# Side-chain swaps in a minibinder against an HTH marR-type protein

The target was an HTH marR-type domain-containing protein from Actinomycetes.

Target sequence: MPGRTPEGDALTDLVLPLFEVAAELESAAMSITDGTSLSPAMWKVLGLVIDEPLTVAEISRRLGNARQSVQRLANVAVETGAAQWQSNPAHKRSPLLALTPVGKANLAELRPRQHRWANAVGGKMGEEELQCLSSHIERLLSTLRDVSINRAQLTVAE

Starting binder sequence: SDKEEIIESLKQALATGNKLNAHAAVSAAKYYIVQKAKAEGIPESDAVREMKRLRRKFLRALKRGEDIGDILAEIIKLAESV

The two are predicted to dock like this:
Amino acid sequence: MPGRTPEGDALTDLVLPLFEVAAELESAAMSITDGTSLSPAMWKVLGLVIDEPLTVAEISRRLGNARQSVQRLANVAVETGAAQWQSNPAHKRSPLLALTPVGKANLAELRPRQHRWANAVGGKMGEEELQCLSSHIERLLSTLRDVSINRAQLTVAE
Amino acid sequence: SDKEEIIESLKQALATGNKLNAHAAVSAAKYYIVQKAKAEGIPESDAVREMKRLRRKFLRALKRGEDIGDILAEIIKLAESV
Repeated sequence: MPGRTPEGDALTDLVLPLFEVAAELESAAMSITDGTSLSPAMWKVLGLVIDEPLTVAEISRRLGNARQSVQRLANVAVETGAAQWQSNPAHKRSPLLALTPVGKANLAELRPRQHRWANAVGGKMGEEELQCLSSHIERLLSTLRDVSINRAQLTVAE
Repeated sequence: SDKEEIIESLKQALATGNKLNAHAAVSAAKYYIVQKAKAEGIPESDAVREMKRLRRKFLRALKRGEDIGDILAEIIKLAESV
């Protein structure tokens, strides 16, 4: 097994800062949702179905969360009245989660809080810097997914 | 209408005692009443002030594990009146 390259070192050095960024984003979501009927997890699920109903599988794929966890959140959303199941003519056993007027109102309450947070952070970093960072994050994510697909090649080389 | 569905959700919460359903419905009712008052040019109407008071009372009762039935009934009555 060859040693780690300088590029591998640079990737390794990003791991903890990325986890720290994710933790700070979760902390911000906790603050934004505080005192409302929505948790950060529920906010993510309902936010995805604002424009169109989605299946649990589609939501799970977009969030990168386990299907079982998303199913529990969807069931809670329906129980609270924030969402409802709609029939899915393409796949009868995979119903669509859709917002109700209650759910739309619950999400809309968060919007000014999210805008204040986003404007505060975005204002300190600047639009151009954030767009550049976004492009790099997209490429990193795509690269990580490509290496995962080719895992058999990596294990064979060992 | 959105108003009617929000009031129905409040009534269902009252009938079942489901606290998660109640919280979502109360939050939606406040949002509706506030937005209606803004659209009518009276953003701090009596209805908005009363709704904010009832929501605080509701959230306090939830935190303390107290009965929420009477508070929900008051919120329904307010929502029906606007």

All structures and outcomes reported here were computed with a structural model and, however plausible, have not been verified by measurement.

## 1. D2E

The first swap, D2E, lengthened an aspartate in the binder's first helix that rested against target P101. Put simply, it was predicted to make the binder stick much less tightly. The variant had no reliable placement on the target. Because the charge was unchanged, acidity alone was probably not what suited this position.

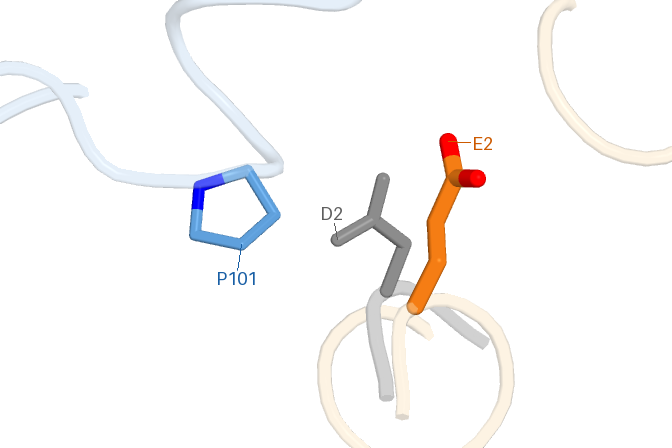
D2E overlaid on the earlier pose near target P101, with the old side chain in gray, the new one in orange and target residues in blue. These views use one predicted model apiece and draw its polar contacts as dashes; only those that persist from model to model count as bonds in the text.

## 2. D2L

D2L replaced the same aspartate beside target P101 with a nonpolar side chain. Introduced into the binder, it lowered the predicted affinity. The binding geometry was again uncertain. Together with the previous step, this suggested a preference for a short carboxylate, which can stabilize the start of a helix.

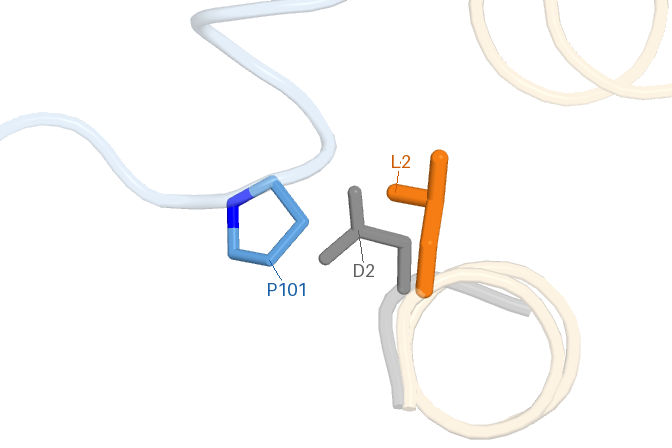
D2L superimposed on the earlier pose, beside target P101.

## 3. H23Y+A24S

H23Y+A24S altered the binder's second helix, where H23 lay against target T36 and S37 and the A24 backbone hydrogen-bonded to target N106. The modelled complex was much looser than with the working design, still the starting sequence. No dependable arrangement emerged, and the effects of the two swaps could not be separated.

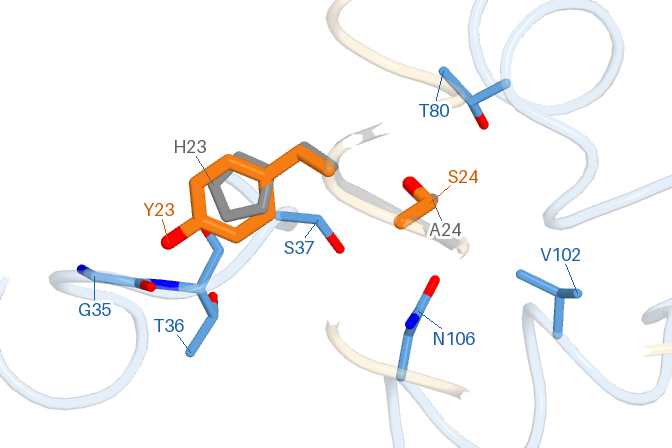
H23Y+A24S laid onto the earlier pose, with target G35, T36, S37, T80, V102 and N106.

## 4. Y31W

Y31W enlarged a second-helix aromatic residue that sat against target A105 and A108. The binder was predicted to hold the target far less tightly. Its position could not be established, but the bulkier indole may have fitted poorly against this target helix, or the tyrosine hydroxyl may have been missed.

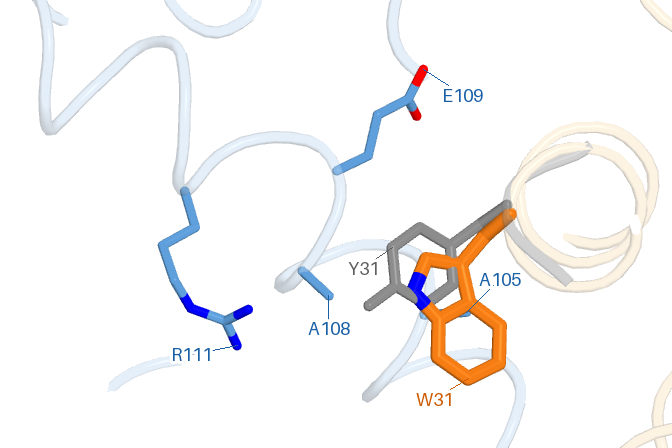
Y31W overlaid on the earlier pose, with target A105, A108, E109 and R111.

## 5. R55K

R55K exchanged basic residues in the binder's third helix, where arginine formed a salt bridge with target E109. The computed affinity was essentially conserved, and the swap was not carried forward. Lysine made the same bridge, suggesting that either positively charged group could serve.

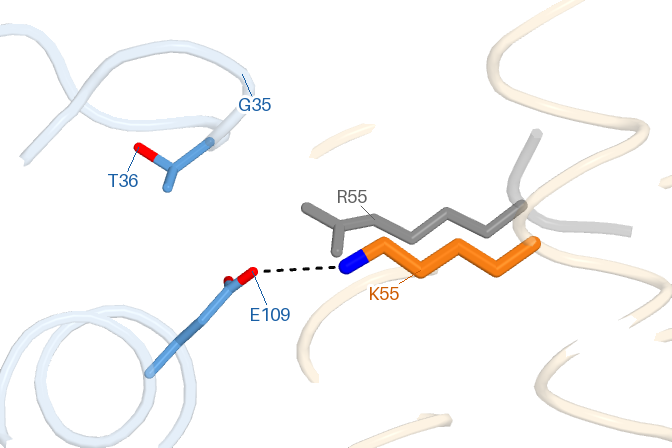
R55K with target G35, T36 and E109.

## 6. L20F

L20F placed an aromatic ring early in the second helix, where leucine only grazed target T80. The resulting complex was predicted to be much looser than with the working design. No trustworthy binding geometry was obtained, so crowding by the rigid ring remained only a possible cause.

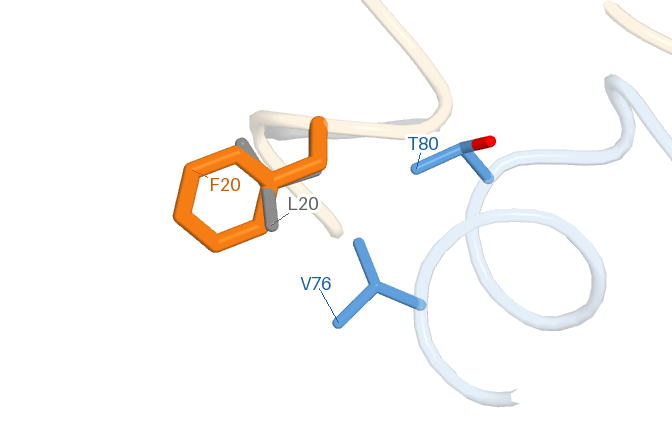
L20F superimposed on the earlier pose, near target V76 and T80.

## 7. A24N

A24N added an amide side chain where alanine had bonded to target N106 through its backbone. The swap was predicted to make the binder stick more tightly, and it entered the working design.

N24 kept the backbone bond and gained hydrogen bonds to target S37 and T80, including the T80 backbone. An amide can both donate and accept such bonds, and bridging a target loop and helix in this way probably outweighed the loss of the bond between binder N18 and target E79.

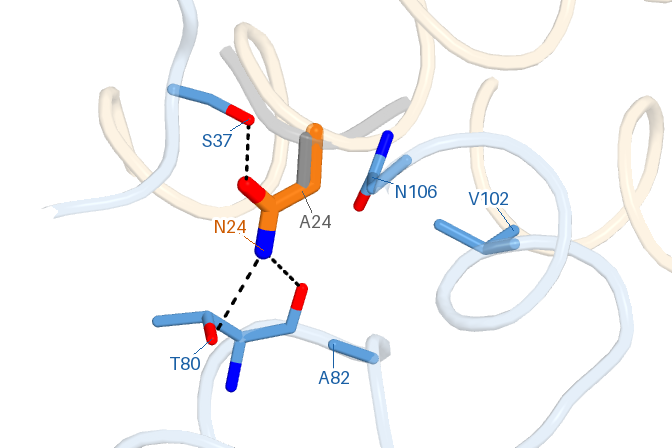
A24N among target S37, T80, A82, V102 and N106.

## 8. D2S

D2S substituted a small, neutral residue for the aspartate touching target P101. Introduced into the A24N design, it severely compromised the predicted affinity. The variant could not be placed reliably. Small size and polarity were apparently not enough, and aspartate's particular combination of length and charge may have mattered.

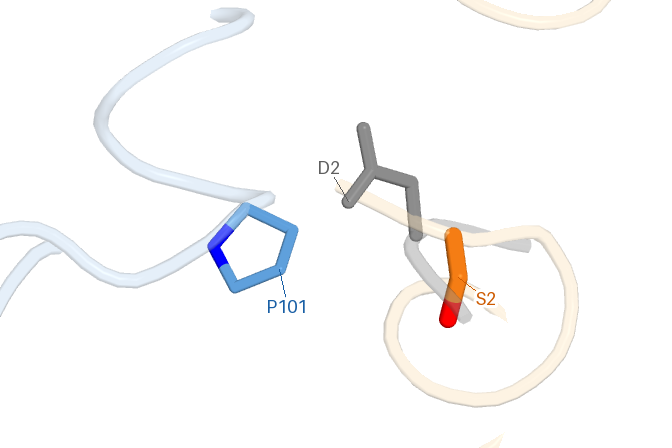
D2S laid onto the earlier pose, next to target P101.

## 9. H23E

H23E put an acidic side chain in place of the histidine, which now leaned on target S37. The complex bearing this swap was expected to be far looser than with the working design. Its contacts were unresolved, although a flexible carboxylate was plausibly a poor substitute for a flat ring against this loop.

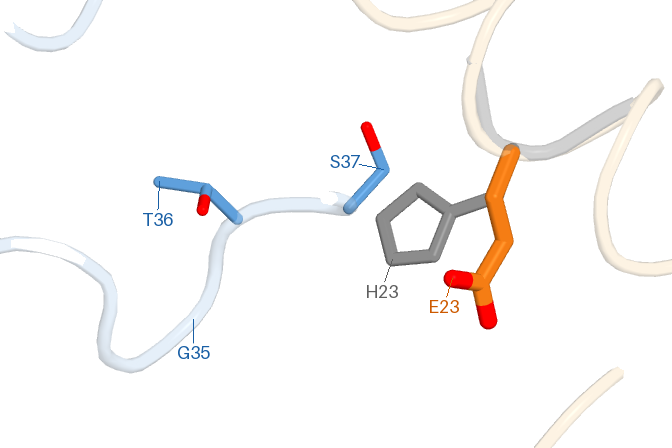
H23E overlaid on the earlier pose, with target G35, T36 and S37.

## 10. E5Q+H23W

E5Q+H23W neutralized a first-helix glutamate that touched target P101 and enlarged the ring beside target S37. Put simply, the pair made the binder stick more tightly in the model, and both swaps joined A24N in the working design.

Q5 stayed against P101, while W23 spread across target G35, T36 and S37. Wider coverage of the loop by the indole was a plausible source of the gain, but neither swap was tested alone.

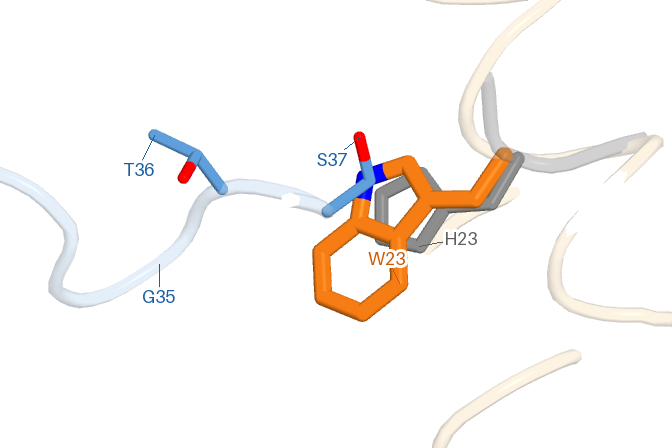
The H23W swap with target G35, T36 and S37.

## 11. N24I

N24I removed the binder amide that hydrogen-bonded to target S37 and T80. The predicted affinity fell sharply. Isoleucine still touched S37, T80 and N106 and retained the backbone bond to N106, but the side-chain hydrogen bonds disappeared, as did the salt bridge between binder R55 and target E109. Nonpolar contact seemed unable to replace polar bonding at this site.

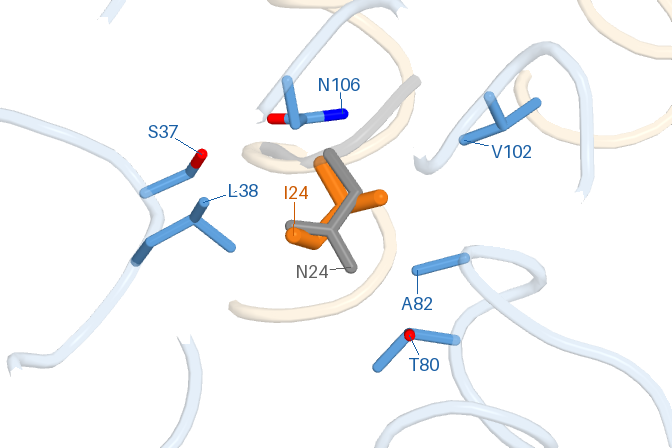
N24I among target S37, L38, T80, A82, V102 and N106.

## 12. L20N+W23S

L20N+W23S replaced the leucine now lying against target S37 and T80, along with the tryptophan covering target G35 to S37. The computed complex was much looser than with the working design. N20 retained contact only with T80, and S23 scarcely reached S37. Reduced packing on the loop was the likely cause, though this step did not apportion the loss.

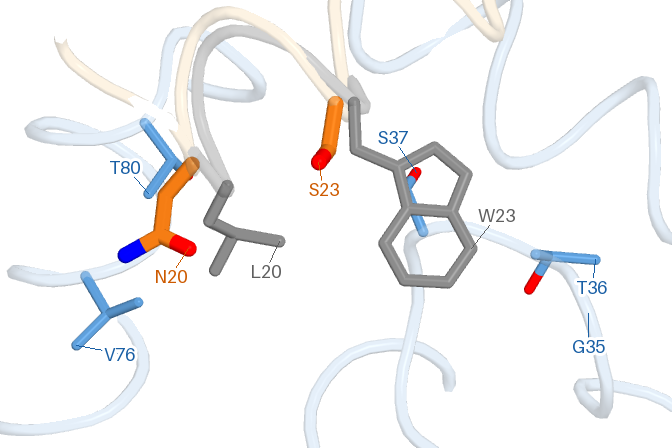
L20N+W23S with target G35, T36, S37, V76 and T80.

## 13. N24Q

N24Q kept the amide that bonded to target S37 and T80 but extended it by one methylene. The binder was predicted to stick far less tightly. No well-defined complex emerged. The hydrogen bonds probably required the amide to sit at asparagine's distance from the backbone.

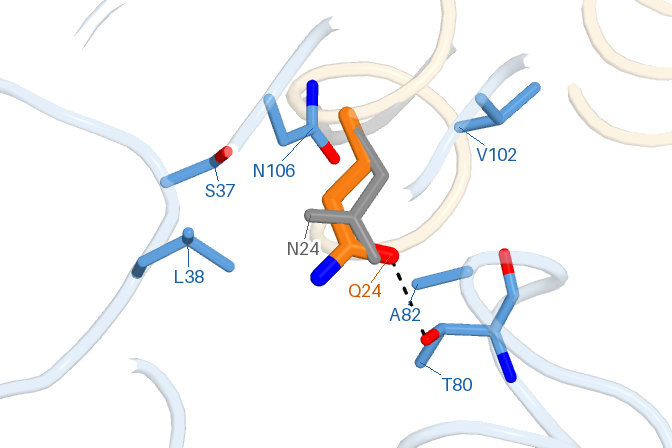
N24Q with target S37, L38, T80, A82, V102 and N106.

## 14. Y32V

Y32V shortened a second-helix residue that had no persistent contact with the target. Introduced into the binder, it greatly reduced the modelled affinity.

V32 likewise made no lasting contact, but the interface shifted. Binder I6 met target P101 and V102, binder K30 formed a salt bridge with target E109, and binder W23 lost target T36. These changes did not readily explain the result. Valine, which is smaller and less favorable in helices, may have disturbed the binder's own fold.

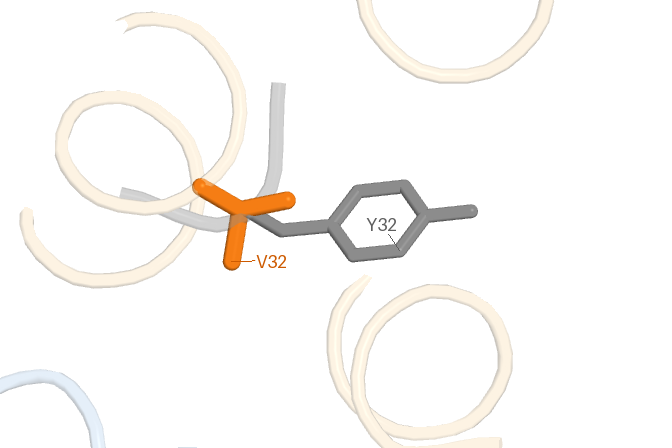
Y32V, with no target residue near enough to be drawn.

## 15. N24S

N24S left a short hydroxyl side chain where asparagine had linked target S37 and T80. The complex was predicted to be much looser than with the working design. Its geometry was uncertain, but serine presumably lacked the reach and the separate donor and acceptor groups needed to span the site.

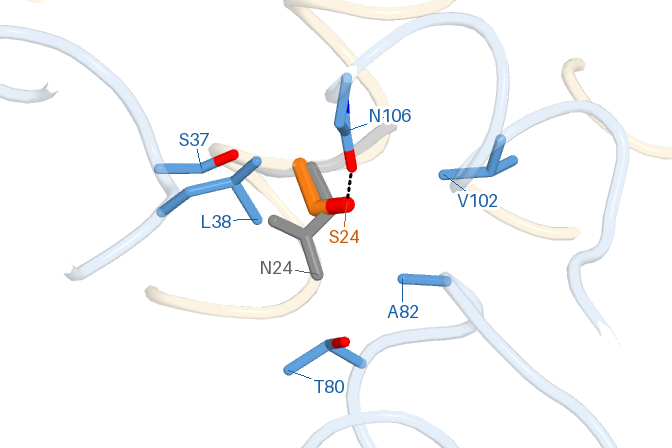
N24S among target S37, L38, T80, A82, V102 and N106.

## 16. Y31F

Y31F removed only the hydroxyl from the ring resting on target A105 and A108. In the model, this made the binder stick much less tightly. Phenylalanine touched the same alanines, so the contacts offered no explanation. Tryptophan had also lacked the hydroxyl, which hinted at an unidentified role for that group.

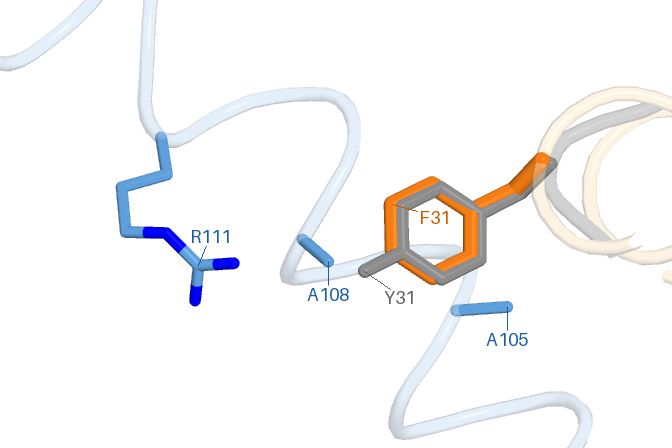
Y31F beside target A105, A108 and R111.

## 17. N21Q

N21Q lengthened a second-helix amide that touched target T80 and hydrogen-bonded to its backbone. The predicted affinity was greatly improved, and the swap was added to the working design.

Q21 remained against T80 but no longer made the hydrogen bond, so the contacts did not account for the gain. One possibility was that the longer, more flexible side chain let the neighboring binder residues settle more favorably.

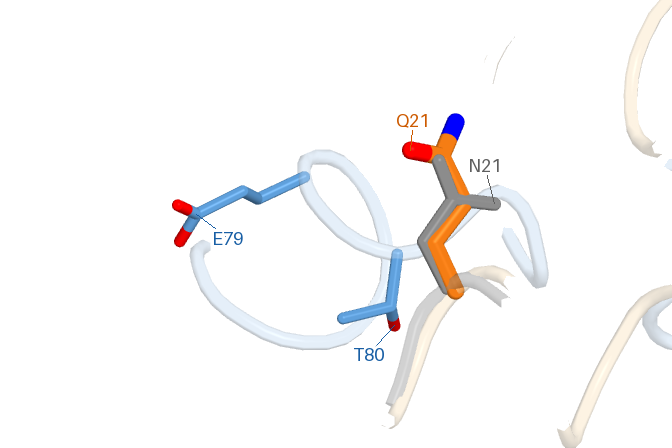
N21Q near target E79 and T80.

## 18. W23S

W23S, this time alone, removed the indole spanning target G35, T36 and S37. The modelled complex was looser than with the working design, and tryptophan was retained. Serine made only glancing contact with S37, supporting the inference that a broad ring against this loop contributed to predicted binding.

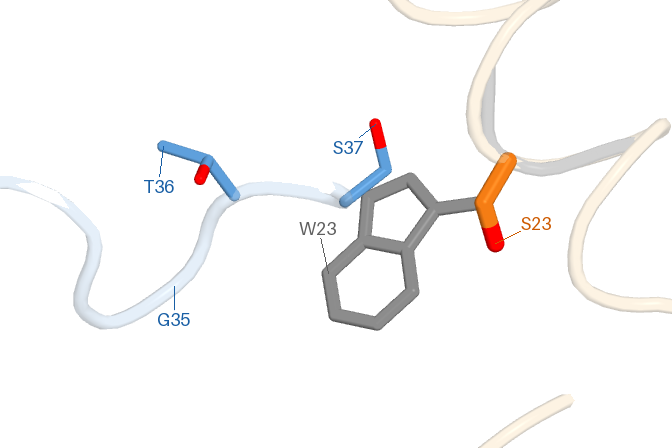
W23S with target G35, T36 and S37.

## The final design and the target's preferences

The best design carried E5Q+N21Q+H23W+A24N. It had a confidently modelled interface and was predicted to bind far more tightly than the starting binder.

Final binder sequence: SDKEQIIESLKQALATGNKLQAWNAVSAAKYYIVQKAKAEGIPESDAVREMKRLRRKFLRALKRGEDIGDILAEIIKLAESV

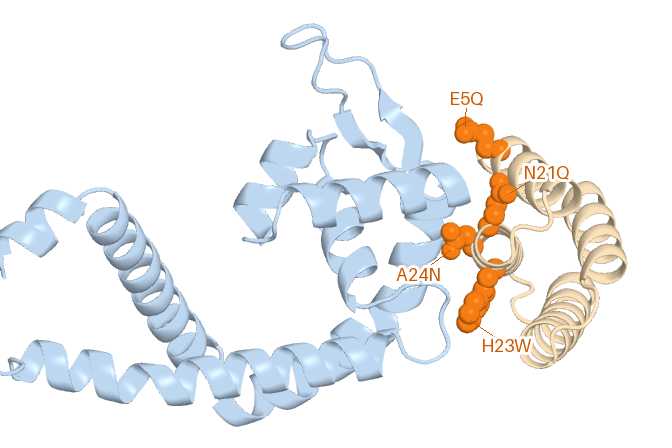
The whole final complex, with the target in pale blue, the binder in pale orange and side chains that differ from the start as orange spheres.

The predictions favored an interface carried mainly by the binder's second helix. At its center, position 24 was best served by asparagine, which bonded to target S37 and T80 through its side chain and to target N106 through its backbone. Around it, the favored residues were a broad tryptophan at 23 over the target's G35 to S37 loop, leucine at 20 against target S37 and T80, and glutamine at 21 beside T80. Farther along, binder A28, which was never varied, met target V102, and tyrosine was preferred at 31 against target A105 and A108.

Outside that helix, the predictions favored aspartate at binder position 2 and accommodated glutamine at 5, both beside target P101. Arginine and lysine served about equally at 55, although the bridge to target E109 was not among the final contacts.

The changes to avoid, according to the model, were nonpolar, shorter or longer replacements for binder N24, small or acidic residues at 23, phenylalanine at 20 and valine at the neighboring framework position 32. Even close substitutes, such as glutamate for D2 or phenylalanine for Y31, carried a large predicted cost.